# Nanobody interface with a RelE/ParE family toxin

Target, a type II toxin-antitoxin system RelE/ParE family toxin from Pseudomonadota: MLLVKWRPEAIVALIEIIDYIEQYNPVAAVSLHQTIVVAAEGLSLMPYGFKHGRLSGTREMVVHPNYLVVYRVTEHVEIVMVLHTRQEYPRDVIGPHHSTSRQ

Starting nanobody (VHH): EVQLVESGGGLVQPGGSLRLSCAASGFEFILATMSWVRQAPGKGLEWIGRIDFKGRKKYNPSLKSLVTISRDNSKNTLYLQMNSLRAEDTATYYCARSYYNPGDDIESYLQDADYWGQGTTVTVSS

The two are predicted to dock like this:
Amino acid sequence: MLLVKWRPEAIVALIEIIDYIEQYNPVAAVSLHQTIVVAAEGLSLMPYGFKHGRLSGTREMVVHPNYLVVYRVTEHVEIVMVLHTRQEYPRDVIGPHHSTSRQ
Amino acid sequence: EVQLVESGGGLVQPGGSLRLSCAASGFEFILATMSWVRQAPGKGLEWIGRIDFKGRKKYNPSLKSLVTISRDNSKNTLYLQMNSLRAEDTATYYCARSYYNPGDDIESYLQDADYWGQGTTVTVSS
């Protein structure tokens, strides 16, 4: 059973998605938050259960018709990003430093 | 493995103050809603309050003046500050993880908890 760790940018992405939906549909925001977090935690038991992703070395788990989780499997499961299913990825962006204090 | 470990309980005199801690591990603490619940000897569970991933707090109205919930995401730790303690505050205090719920229905919040710590005992006695 592998530990599941989230990159800071994946945490920010999830929070932003949930905040956006909450403004329009709080019930859907609750459901989506639970769905994504539970599914990501479940990767500890089936890390190889999903297809290889667009970015080399990653896998993509569709958790909702409109959302997917990008992750890598190393010594642990690393949650790299959370995306809307029609979102461009990887985007042509300089990897900004995100200053979350998570350790 | 999800772990919630409460600490800081003990014997305190009436009118005293106490700060309880809950060390969390095995999940992404910053994304979680966390709650405090207590159970006095021979009584049912009493929900105290919660704090969600945005730091928004809700309290049991009957306890609101006595308690403050806070979280430190850098230490994966939830806190309960209790002031002006009374004998009726004697209980086992539990830390709980809940799924995110921004709603207002306090009566349902106990059912949102999916993992519980083992509790820490607070005794208020002279």

The site was largely helical, with a hydrophobic patch formed by target I11, L14, I15, I18 and V37 and by W6 on a strand. Binder E28, I30 and L31 in CDR1 and F53 in CDR2 covered this patch. In CDR3, Y99 lay against target Q34 and Y100 against target V30. Binder K54, R56 and R97 formed salt bridges with target D19, E22 and E41, respectively.

Residues are numbered sequentially along each chain, not by an antibody scheme. All structures and effects on binding came from computational prediction, and none was measured.

## CDR3 beside target Q34

Trial 1, N101V in CDR3, was predicted to bind better than the starting design. The asparagine had made no stable contact, whereas the valine formed a backbone hydrogen bond with target Q34. Its side chain cannot hydrogen bond, so it may have helped by restricting the shape of the loop. The mutation was carried forward.

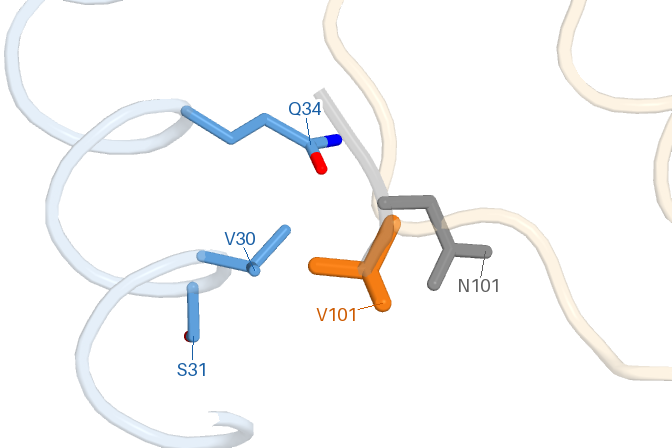
N101V near target V30, S31 and Q34, with the old binder overlaid on the new pose, the old side chain in gray, the new in orange and target residues in blue. Each close-up shows one of several predicted models, with close polar atoms joined by dashes; the discussion ignores those that don't recur across predictions.

Trial 2 made the neighboring mutation Y100I, which outperformed the best design so far in silico and was kept. Tyrosine had by then settled against target Q34, and isoleucine packed there too, while binder Y99 lost contact with target V38. A compact, branched side chain may fit this helix surface better than an aromatic ring.

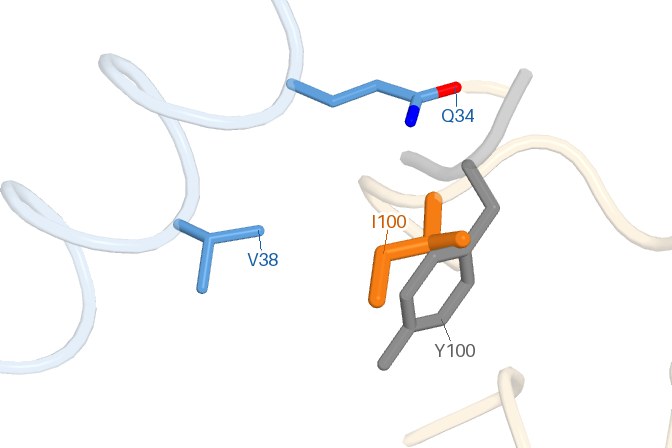
Y100I with target Q34 and V38.

## CDR2 and binder position 99

In trial 3, K58L in CDR2 was inferior by the score and was dropped. Neither side chain engaged the target steadily. Elsewhere, binder L31 gained contact with target L14, and binder Y99 traded target E41 for V38. These indirect shifts did not clearly explain the result.

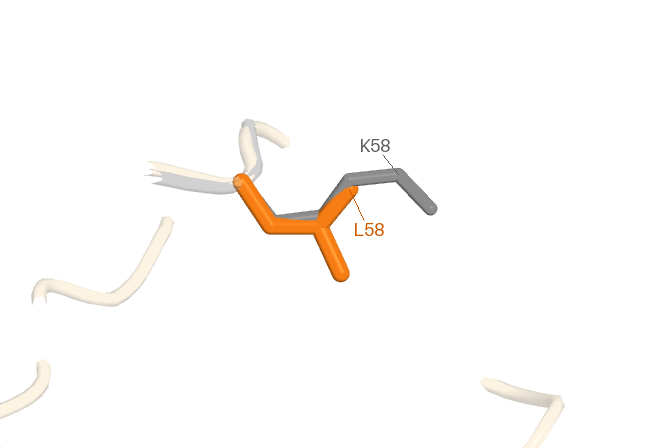
K58L, with the old binder overlaid on the new pose and no target residue near enough to draw.

Trial 4 combined F53V and K54N in CDR2 and was predicted to bind far worse. The phenylalanine had rested on target I18 and H33, and the lysine had formed salt bridges with target D19 and E22. The variant could not be placed on the target with confidence. Less hydrophobic surface and the loss of a positive charge were both plausible causes, which this trial could not separate.

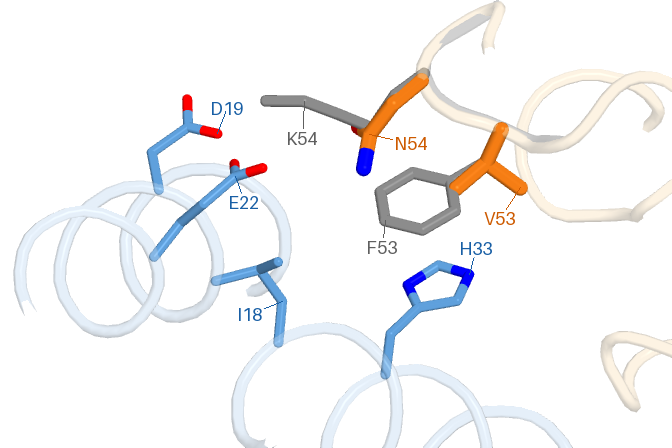
F53V and K54N overlaid on the earlier pose, with target I18, D19, E22 and H33.

Trial 5 paired K57T in CDR2 with Y99A in CDR3. It was superior by the score, and both mutations were retained. Position 57 had no stable contact before or after. The tyrosine had packed against target V37 and E41, whereas alanine only grazed target Q34.

Packing spread across the hydrophobic patch, with binder E28, L31 and F53 gaining target I11, L14 and I15, respectively. Polar links were lost from binder E28 to the target W6 backbone, from binder K54 to target E22, and from binder V101 to target Q34. Removing the bulky ring may have let the binder reseat, although neither mutation was tested alone.

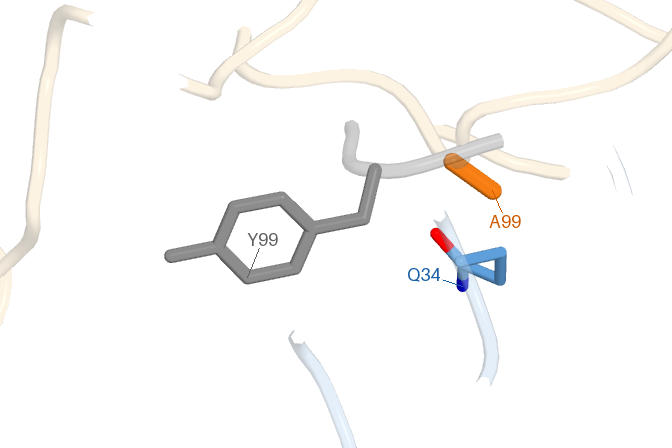
Y99A beside target Q34, with the old binder overlaid on the new pose.

## CDR1 and CDR3 along the helices

In trial 6, I30V in CDR1 was about level by the score, and the best design so far kept its isoleucine. Both side chains packed against target I11, suggesting that the extra carbon of isoleucine added little there.

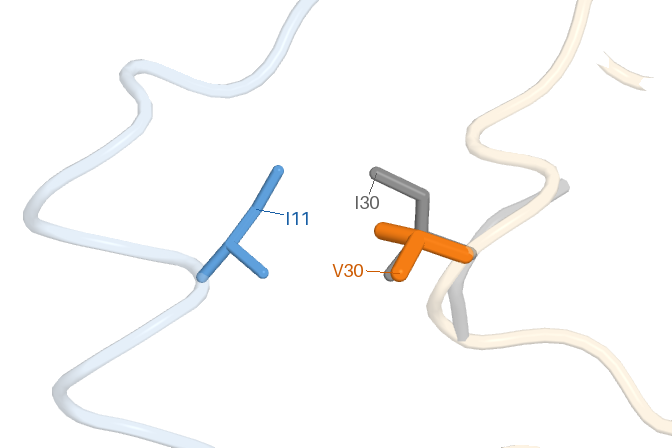
I30V with target I11.

Trial 7, I100Y with V101L in CDR3, underperformed in silico. The isoleucine had packed against target H33 and Q34 and made a backbone hydrogen bond to Q34. Tyrosine lay against target V30 instead. Position 101 only brushed that same valine in either form, and binder K54 regained its salt bridge to target E22. Losing the hold on target Q34 was a likely cause, though V101L could also have contributed.

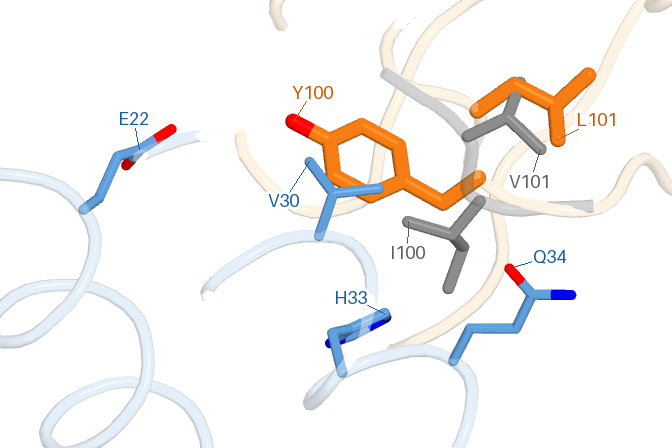
I100Y and V101L with target E22, V30, H33 and Q34.

Trial 8 introduced F27Y in CDR1 and A99S in CDR3. The variant was predicted to bind better and became the best design so far. Either ring at position 27 made only marginal contact with target E41, but serine turned alanine's glancing contact with target Q34 into a hydrogen bond.

Further along the loop, I100 gained packing against target V37, and binder V101 against target V30 and Q34, while binder P102 eased away from V30. A small hydroxyl side chain is a natural partner for a glutamine amide, so A99S offered the more visible explanation, but its effect was not separated from that of F27Y.

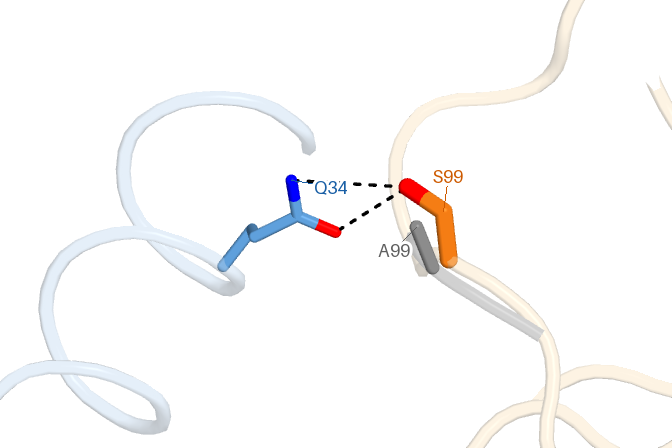
A99S with target Q34.

## The hydrophobic patch and its polar borders

In trial 9, G26L in CDR1 with K54R in CDR2 was far inferior by the score. The glycine had just reached target L3 in a loop, and the lysine had paired with target D19. No reliable complex was predicted for the variant. Arginine preserves the charge, so its larger head group or the loss of glycine's backbone freedom may have been responsible.

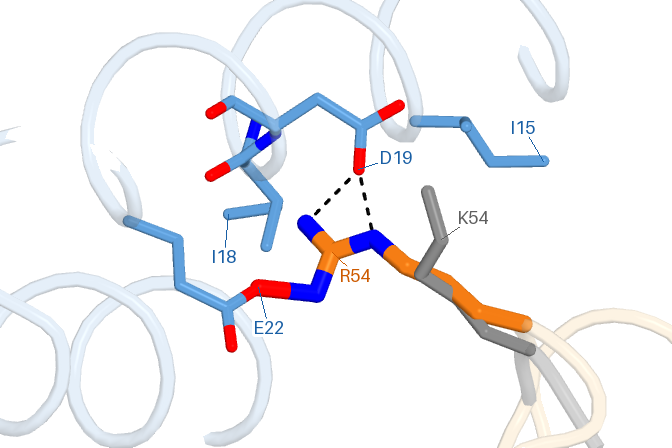
K54R with target I15, I18, D19 and E22.

Trial 10, L31G in CDR1, was predicted to bind far worse. The leucine had nestled among target W6, I11, L14, I15 and V37, with a backbone hydrogen bond to target H33. With glycine, the binder's placement became uncertain. Removing the side chain probably took away a central hydrophobic anchor and may also have loosened the loop.

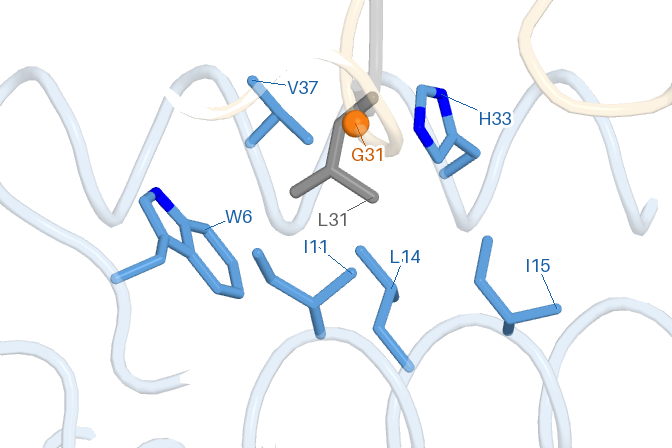
L31G with target W6, I11, L14, I15, H33 and V37.

Trial 11 joined Y27L in CDR1 to I100L in CDR3 and underperformed by a wide margin in silico. Position 27 stayed at the fringe of target E41. Leucine at 100 kept the packing and backbone hydrogen bond with target Q34, but exchanged target H33 and V37 for V30. Binder V101 also stopped packing against target Q34. Leucine and isoleucine are the same size, so the position of the branch may have mattered, as may the loss of the ring at 27.

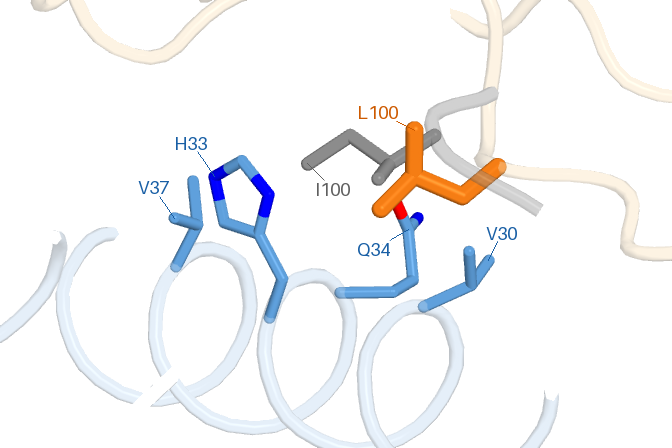
I100L with target V30, H33, Q34 and V37.

With E28D in CDR1 and R56G in CDR2, trial 12 was far inferior by the score. The glutamate had lain against target W6 and I11, and the arginine had formed a salt bridge with target E22. The variant had no dependable binding pose. It shortened a packing side chain and removed a charge pair at once, and either could have accounted for the result.

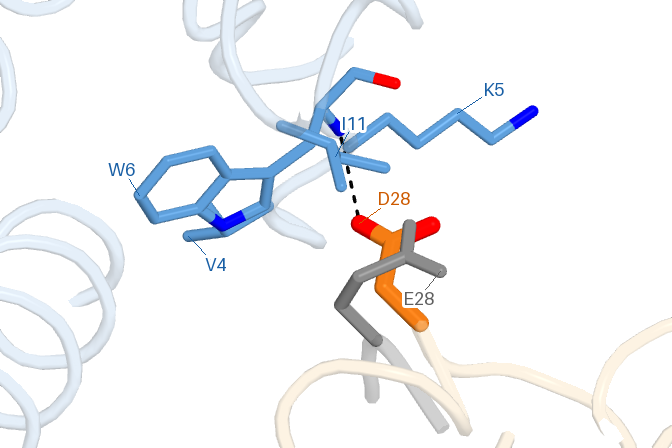
E28D with target V4, K5, W6 and I11.

## CDR3 from target V30 to E41

Trial 13, I100V alone, was predicted to bind worse. Valine packed against target V30, giving up isoleucine's contacts with target H33, Q34 and V37, including the backbone hydrogen bond. Binder S99 lost its hydrogen bond to target Q34, and binder V101 its packing against target V30 and Q34. Valine branches as isoleucine does but is shorter, so the extra reach seemed to help seat this whole stretch of CDR3.

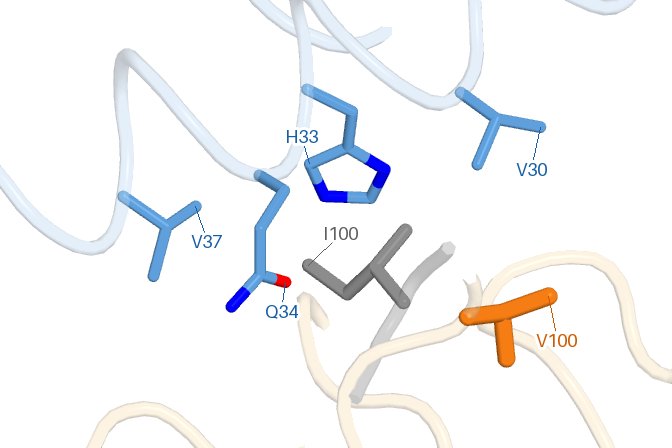
I100V with target V30, H33, Q34 and V37.

In trial 14, S99D with I100L underperformed heavily in silico. Aspartate kept the hydrogen bond to target Q34 and also packed against it. The leucine, however, only skimmed target V30, with none of isoleucine's contacts, and binder V101 lost its packing against target V30 and Q34. The losses centered on positions 100 and 101, but a new negative charge near target E41 could also have disturbed the loop.

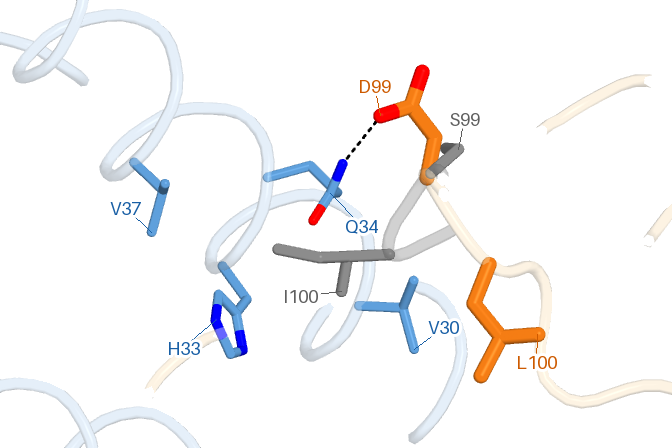
S99D and I100L with target V30, H33, Q34 and V37.

Trial 15 combined I100Y and P102L and was predicted to bind far worse. Tyrosine again lay against target V30 in place of H33, Q34 and V37. Where the proline had lightly touched target V30, leucine packed against target P26, V27 and V30. Binder V101 lost its packing, while binder K54 regained the salt bridge to target E22. The new contacts apparently did not compensate for those around target Q34, and replacing proline may have made the loop more flexible.

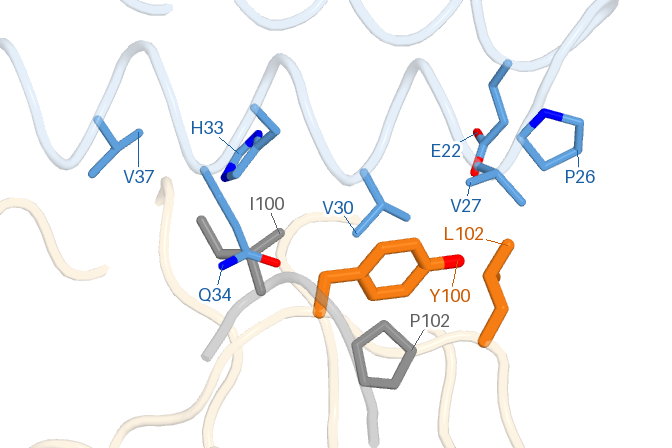
I100Y and P102L with target E22, P26, V27, V30, H33, Q34 and V37.

In trial 16, R97K at the base of CDR3 was far inferior by the score. Lysine preserved the salt bridge with target E41, and polar links appeared from binder E28 to the target W6 backbone, binder K54 to target E22, and binder S99 to target E41. However, binder E28 lost its packing against target I11, and binder L31 against target I15 and V37. Arginine's longer reach may have held the binder in an orientation that let CDR1 fill the hydrophobic patch.

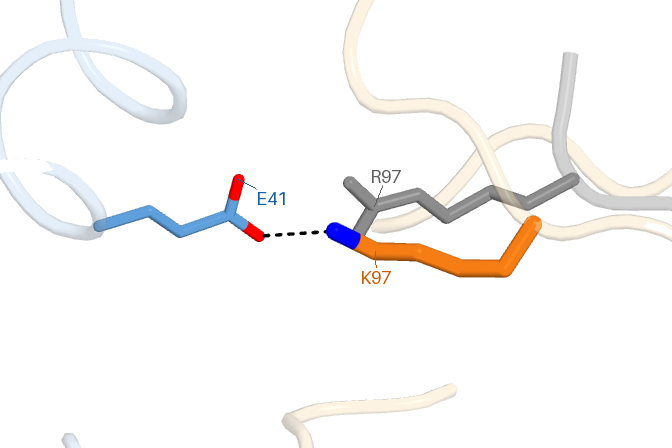
R97K with target E41.

## CDR1 beside target W6

Trial 17, E28V, underperformed in silico. Valine packed against target W6 and I11 just as glutamate had, so the contacts did not explain the difference. A more hydrophobic side chain brought no predicted advantage here, despite its nonpolar neighbors.

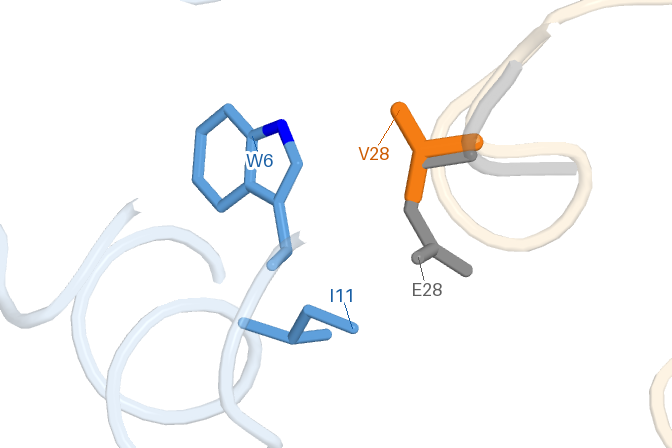
E28V with target W6 and I11.

Trial 18 made E28D on its own and was predicted to bind far worse. Glutamate had rested against target W6 and I11, whereas the aspartate variant could not be positioned reliably. E28D was therefore enough to produce a drop like that in trial 12, leaving the effect of R56G unknown. Glutamate may pack with its methylene groups while holding its charge clear of the patch. Valine could imitate that packing, but aspartate would offer less of it and bring the charge closer.

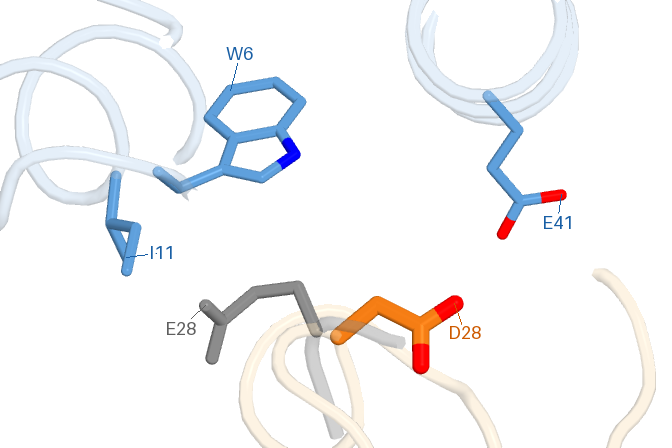
E28D with target W6, I11 and E41.

## The whole interface

The best design overall came from trial 8 and carried F27Y, K57T, Y99S, Y100I and N101V relative to the start. It was predicted to bind far better than the starting nanobody, and its interface was modelled with confidence.

Final sequence: EVQLVESGGGLVQPGGSLRLSCAASGYEFILATMSWVRQAPGKGLEWIGRIDFKGRTKYNPSLKSLVTISRDNSKNTLYLQMNSLRAEDTATYYCARSSIVPGDDIESYLQDADYWGQGTTVTVSS

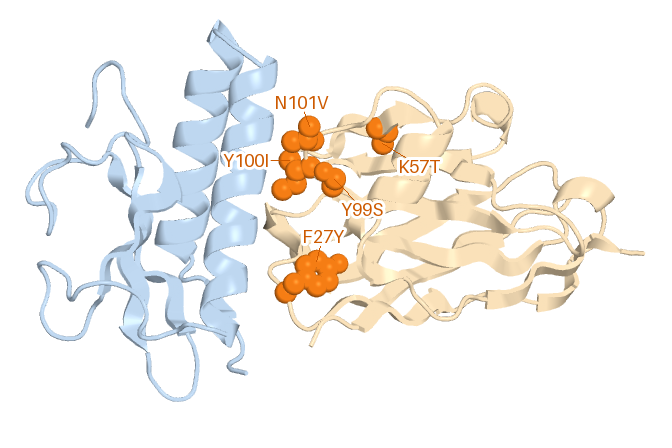
The final complex, with the target in pale blue, the binder in pale orange and side chains that differ from the start as orange spheres.

## What this target wants from a binder

On the hydrophobic patch, the predictions favored leucine at binder position 31 as an anchor and glutamate at 28 against target W6 and I11. Binder position 30 accepted either isoleucine or valine. The best design also kept F53 against target I15 and H33, and the positive charges of K54 and R56 opposite target D19 and E22. These CDR2 residues were changed only in paired mutations, so their individual importance remained uncertain.

In CDR3, the predictions favored arginine at 97 opposite target E41, followed by compact side chains around target Q34: isoleucine at 100, valine at 101 and, on evidence from paired mutations, a small neutral hydrogen-bonding residue such as serine at 99.

They disfavored removing the side chain of binder L31, placing aspartate or valine at 28, and placing leucine at 58. Tyrosine and valine were inferior by the score at 100, as were both variants carrying leucine there. Matching charge or hydrophobicity was not enough: E28D, R97K and I100V each kept the chemical class while shortening the side chain, and each was predicted to weaken binding.